Designing a minibinder against a bacterial serine protease

Our target is a bacterial serine protease.

Target sequence: MKLTISERLMHSTVRIEVINKEGIILSTGTGFSFRYIFDEDKYVPILVTNKHVVKGAKIGRLVFTVADSQNNPDYGEKFSYVIYDFEKAFTFHPDINVDLCIMFMQPIYEDAIAKYNKSLFTMSLDESLIPTSEQIETLSVLEDVIMVGYPNGLWDQTNNLPIIRRGVTAIHPRFDYNNKTDIVVDMACFPGSSGSPIFIYNQGSYPTTNGISIGTRLLFLGILYAGPQMTAVGEIHTATIPTSVIPTARTNLMINLGYAVKSRRLLDFKPKIRTLINR

Starting binder: MFQVNIEISPEDLHKIPPSELDRIIKEIERLFIRAEEEHPDDLDAMQDSFLKELRELFAKNDKFRVEIKEIKKDPKSREQRLTISLQPVS

Structure prediction before any mutation:
Amino acid sequence: MKLTISERLMHSTVRIEVINKEGIILSTGTGFSFRYIFDEDKYVPILVTNKHVVKGAKIGRLVFTVADSQNNPDYGEKFSYVIYDFEKAFTFHPDINVDLCIMFMQPIYEDAIAKYNKSLFTMSLDESLIPTSEQIETLSVLEDVIMVGYPNGLWDQTNNLPIIRRGVTAIHPRFDYNNKTDIVVDMACFPGSSGSPIFIYNQGSYPTTNGISIGTRLLFLGILYAGPQMTAVGEIHTATIPTSVIPTARTNLMINLGYAVKSRRLLDFKPKIRTLINR
Amino acid sequence: MFQVNIEISPEDLHKIPPSELDRIIKEIERLFIRAEEEHPDDLDAMQDSFLKELRELFAKNDKFRVEIKEIKKDPKSREQRLTISLQPVS
């Protein structure tokens, strides 16, 4: 398996579909694979997304890449896994200002093998990618970032691949924006991108506060959950939708700013997870 | 993962023509790529190869000096970081 860093990131996300009993998609979002590391090199793999992606959801569908016999991604082979009582499968972050929730992935991996004879291919992020305070202090105000996810529910359906988008930090990541543990990015953020991981990613040479670094830098900065919008006043037109022919149209335009929860807030789950794995 | 941090004081940066800085940074980057190609799976060997060539490069250079500031291994992140300072010859 010879995936580059960016190719590995494209396999870290999971398309989340909230569906009804007939399998009709009601909404979509982005999740990603992350693993906690505990004593004795014990790993706990989880799926991360926003609370608002799963809140009120009765049935969820997760879309995975299948691994071949050599543990490579089998492009063109995807596996959908349906979860009933979807919201209840997640543990919500206790802070109301932190729009994060997690779900254990190990039972899904086991079920895929046991019931469907499918080995799933995922690339987990982990705690080593979360920037330290020292690393944060080396950043400039304007750092190049990428986001990996499913904007407007768009994706490569055949290969089960997300879309990578580029942008920059809009405030220095050391600050808590408006007294929240948020970062702000200047990039195109659309519905369906909720839950997308955001990274600083540099190759070759790149500037730092004290000079120039050579090599690869990958820092997991945060998880997109919102962005400011403006209301556009537009012409009313009939859309081909299942439920309505009487349109009063207001649309919200993204103004290319996104708010993301700082990645370090994922560590807040560790004490509860430690309790659960200790039985 | 091997990384090289090049520190330049604000005072020294002020004295360096941008074209000369770009040239020396590209030379250092070339040495990094060569060391990475020669020792892709051995960070210690990669660093040693880089340092040898770095010393040779700056032994011939009459515009810049280099000083090794720090060598740091981070077992948690599995990173190996070499910090050097770059100074103009006064």

Every structure and binding outcome here is a prediction, with no measured affinity behind it.

We begin with I6R, E7A and E29K. The predicted call is much weaker binding, with no reliable placement on the target. In the starting binder, Ile6 pairs its backbone with target Ile212 and rests against Ile214, Glu7 grazes target Asn210, and Glu29 lies against target Gly204 and Ile214. Positive charges may suit this greasy patch poorly. The starting design remains our incumbent, the best so far.

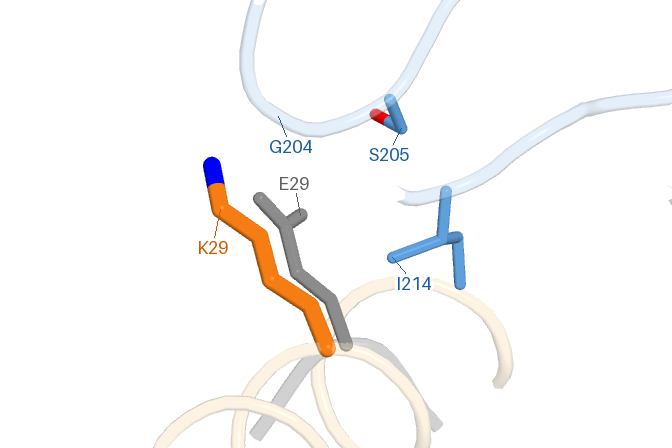
E29K near target Gly204, Ser205 and Ile214, with the old side chain gray, the new one orange and target residues blue. Throughout, dashed lines are the polar contacts of just the one model drawn; the description keeps to bonds found in a majority of the models.

Per the model, combining E29M, F32H and R78W probably lowers affinity sharply. No convincing complex emerges. Binder Phe32 normally covers target Ile214 and Gly215, so a more polar histidine could weaken that cover, but Met29 and Trp78 cannot be ruled out.

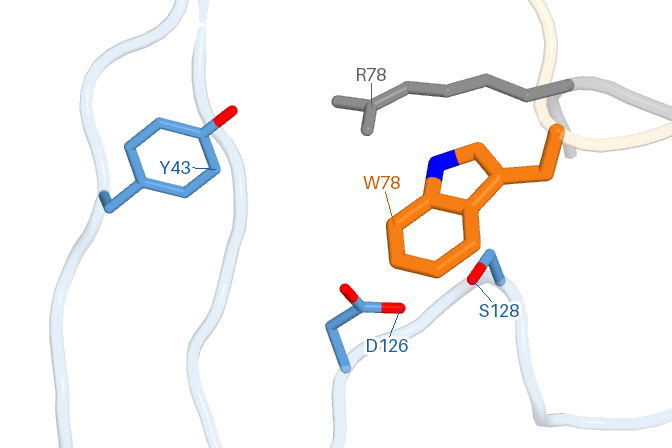
R78W with target Tyr43, Asp126 and Ser128.

The binder bearing I25W falls far short of the incumbent in the prediction. Its position on the target becomes uncertain. Ile25 sits on the binder's second helix, against target Ile212, and tryptophan is probably too bulky for that space.

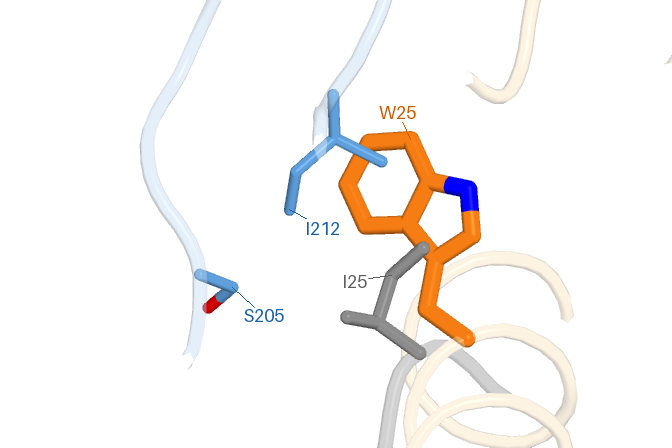
I25W beside target Ser205 and Ile212.

Next come N5F, I25V and E29F, and the predicted call is a large loss of binding. Again the binder cannot be placed reliably. Phenylalanine cannot make binder Asn5's hydrogen bond to target Ser213, valine offers target Ile212 less surface, and a ring at 29 may crowd target Ile214. Any of these could contribute.

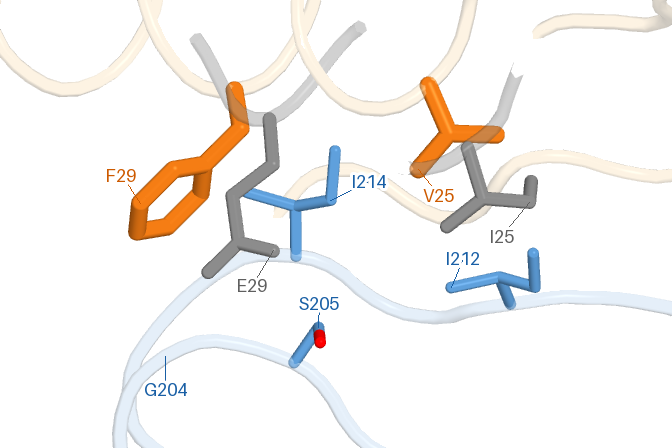
E29F and I25V with target Gly204, Ser205, Ile212 and Ile214.

According to the model, N5Q, E29M and S77R together probably boost affinity. The longer Gln5 trades target Ser213 for a hydrogen bond and close contact with Thr208. Met29 gives target Ile214 a nonpolar neighbor, so methionine here is tolerable despite its earlier showing. Where Ser77 made no lasting contact, Arg77 reaches from a binder loop to hydrogen-bond with target Gln135 and the backbone of Ser128 and Ile130, while lying against Ser128 and Thr132. Binder Glu79 also gains a bond to Gln135, and Glu7 settles against target Asn210. The mutations share the credit, and this variant becomes the incumbent.

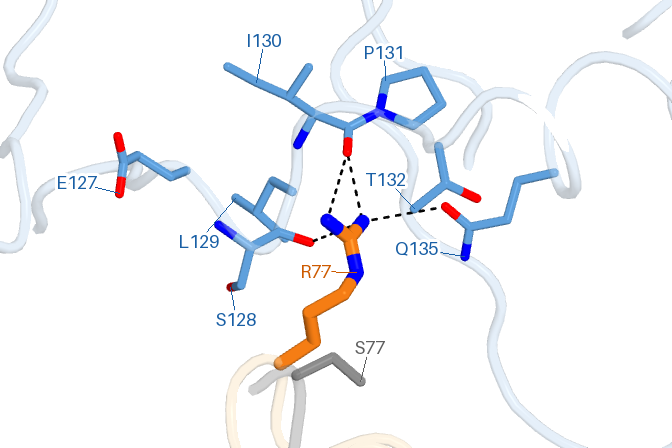
S77R beside target residues Glu127 through Thr132, and Gln135.

The variant carrying F2I, V4M and E79G is predicted to do far worse than that incumbent. It finds no dependable binding position. Binder Phe2 only brushed target Ile214 and Gly215, but Val4 paired its backbone with Ile214, and Glu79 bonded to target Gln135. Methionine and glycine favor strands less than the residues they replace, which may loosen the binder's sheet.

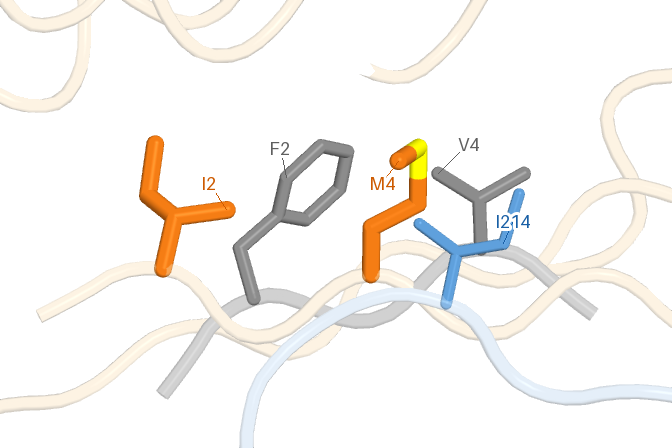
V4M and F2I near target Ile214.

For M1F, I28M and R78Y, the predicted call is essentially unchanged binding. Phe1 keeps methionine's contacts with target Thr216 and Leu218 and adds Ile5. Met28, however, only skims target Ile214, and Tyr78 gives up arginine's salt bridge to target Asp126. Gains and losses may cancel, and the incumbent stays.

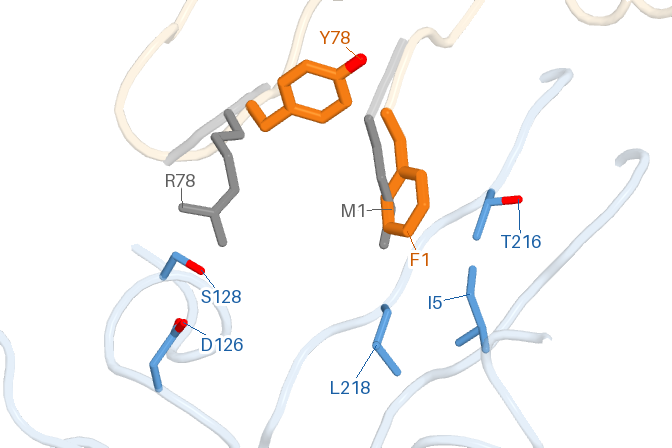
M1F and R78Y with target Ile5, Asp126, Ser128, Thr216 and Leu218.

The model suggests that E7D alone raises affinity. The shorter side chain makes less contact with target Asn210, while binder Met29 gains target Ser205 and binder Ile6 loses side-chain contact with target Ile212. These small shifts do not explain the gain. Asp7 is carried forward.

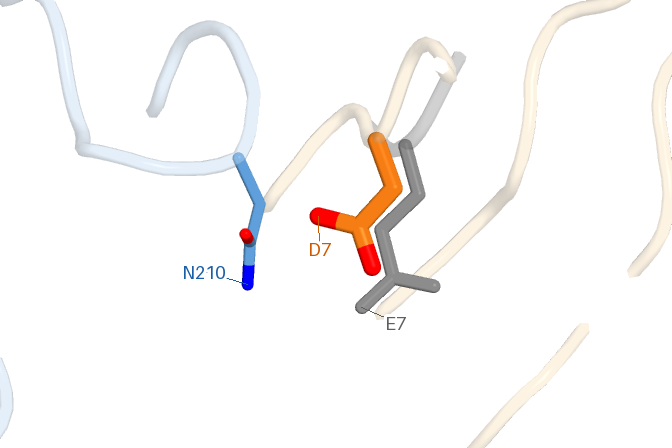
E7D beside target Asn210.

The binder with V4A, I6V and F32T greatly underperforms the incumbent in the prediction. No trustworthy complex forms. All three original side chains belong to residues that meet target Ile214, and all three shrink, so together they probably leave too little nonpolar surface there.

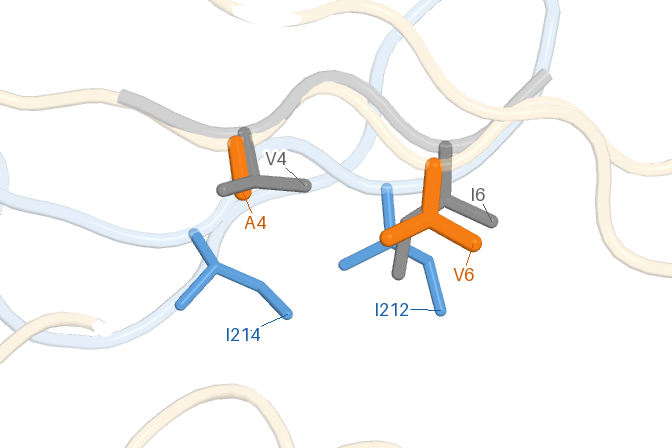
I6V and V4A with target Ile212 and Ile214.

Now take Q5D, M29E and F32H, where the predicted call is reduced binding. Asp5 leaves target Thr208 for Ser213, Glu29 returns a charge to the neighborhood of target Ile214, and His32 still touches Ile214 but loses Gly215. The complex survives, though the more polar surface seems a poorer match.

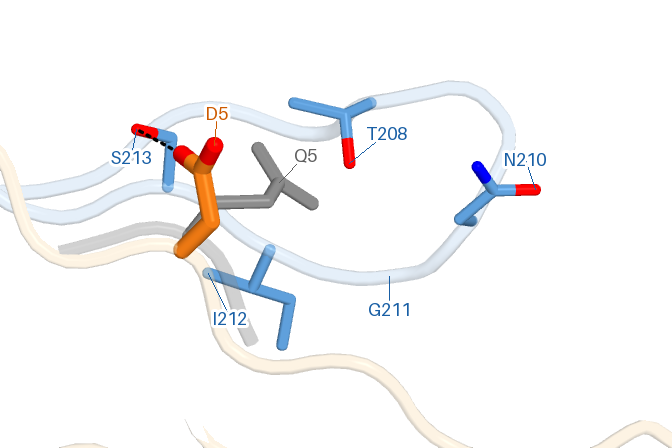
Q5D with target Thr208, Asn210, Gly211, Ile212 and Ser213.

Per the model, Q3N, I6V and I33A probably strengthen binding. Binder Gln3 bonded to target Tyr206 and the Thr216 backbone; the shorter Asn3 bonds to the backbone of both Ile214 and Thr216, perhaps securing the paired strands. Val6 keeps its backbone pairing with target Ile212, and its side chain now meets that residue instead of Ile214. Valine's earlier setback therefore probably depended on its companions. Position 33 stays clear of the target. All three mutations enter the incumbent, with their separate effects unknown.

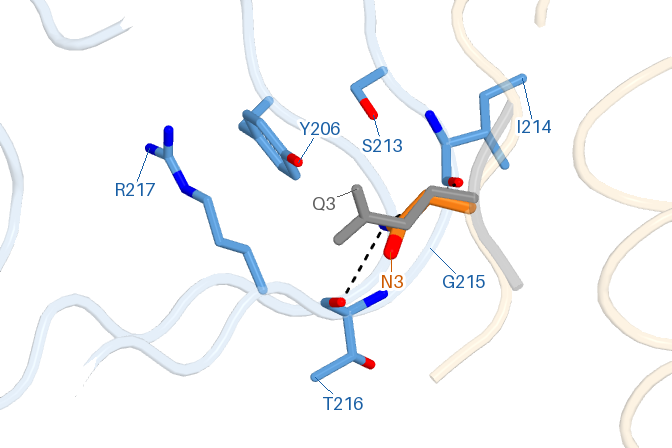
Q3N with target Tyr206 and Ser213 through Arg217.

The variant bearing K72R, R77D and E79Q is expected to bind less well than the incumbent. Arg72 keeps lysine's charge yet loses its salt bridge to target Glu134. Asp77 touches only target Ser128, with arginine's hydrogen bonds gone, and Gln79 lets go of target Gln135. A short acid plausibly suits this acidic region poorly.

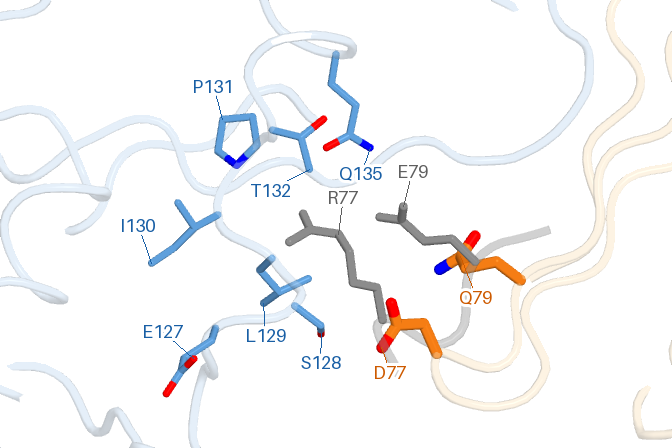
R77D and E79Q beside target Glu127 through Thr132, and Gln135.

Looking at N3Y, the predicted call is weaker binding. Tyrosine leans on target Arg217 but forfeits asparagine's bonds to the Ile214 and Thr216 backbone, and binder Val6 loses side-chain contact with target Ile212. This single mutation suggests that the ring's contact cannot replace those hydrogen bonds.

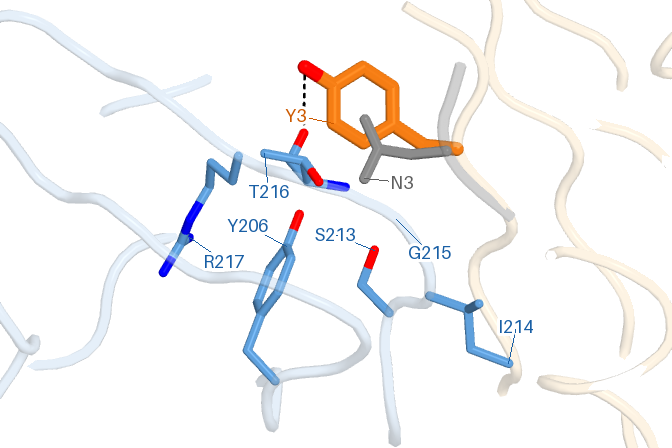
N3Y with target Tyr206 and Ser213 through Arg217.

By the model's account, N3D, V6T and I28A probably cut affinity severely. The binder's placement becomes unreliable. Aspartate lacks asparagine's hydrogen-bond donor, threonine brings a hydroxyl toward target Ile212, and alanine withdraws bulk from target Ile214. We cannot separate these possible causes.

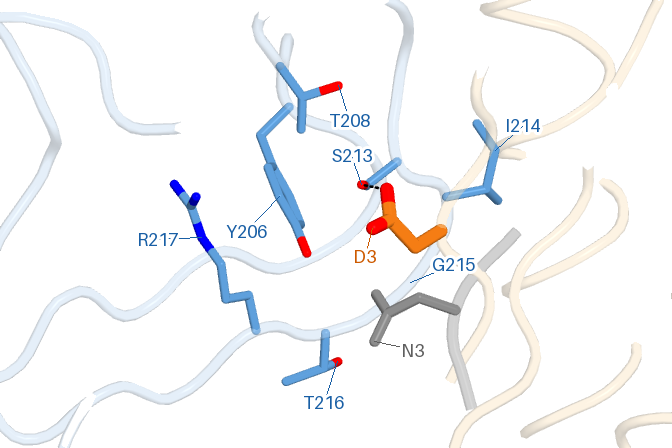
N3D with target Tyr206, Thr208 and Ser213 through Arg217.

The binder carrying V4T, I25L and E79T is predicted to trail the incumbent by a wide margin. Its first strand slips by two residues, so that Thr4 pairs with target Thr216, Val6 with Ile214, and Ile8 with Ile212. Leu25 touches both target isoleucines, but Asn3 loses its backbone bonds and Thr79 no longer reaches target Gln135. Even modest substitutions can apparently combine to change the strand alignment.

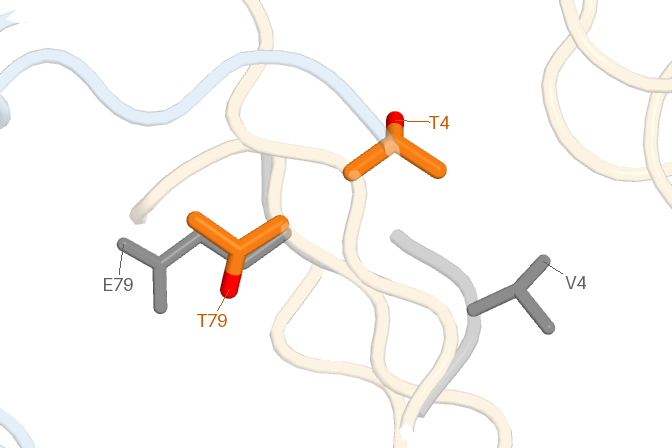
V4T and E79T, with no target residue near enough to be drawn.

The best design overall keeps Q3N, N5Q, I6V, E7D, E29M, I33A and S77R. It is predicted to bind far better than the start, with a confidently modelled interface.

Final binder: MFNVQVDISPEDLHKIPPSELDRIIKEIMRLFARAEEEHPDDLDAMQDSFLKELRELFAKNDKFRVEIKEIKKDPKRREQRLTISLQPVS

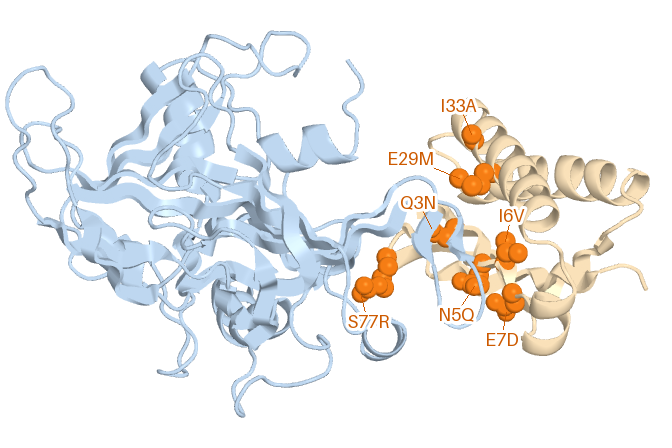
The final complex, with the target pale blue, the binder pale orange and side chains that differ from the start as orange spheres.

So what does this target want? The predictions favor a binder strand whose positions 4, 6 and 8 pair with the backbone of target Ile214, Ile212 and Asn210. They favor valines at 4 and 6, a short amide at 3 for the target backbone, a longer amide at 5 for target Thr208, and aspartate over glutamate at 7. From the helix, binder Ile25, Ile28, Met29 and Phe32 supply nonpolar cover for the two target isoleucines.

At the polar patch, the favored design uses Arg77 to reach the target backbone and Gln135, with Glu79 also bonding to Gln135. Binder Lys72 and Arg81 form salt bridges with target Glu134, and Arg78 with target Asp126. The predictions argue most directly against tryptophan at 25 and tyrosine at 3. More tentatively, because those mutations came in groups, they discourage adding charge around the target isoleucines, shrinking several neighboring nonpolar side chains at once, replacing Val4, or stripping the polar patch of its partners.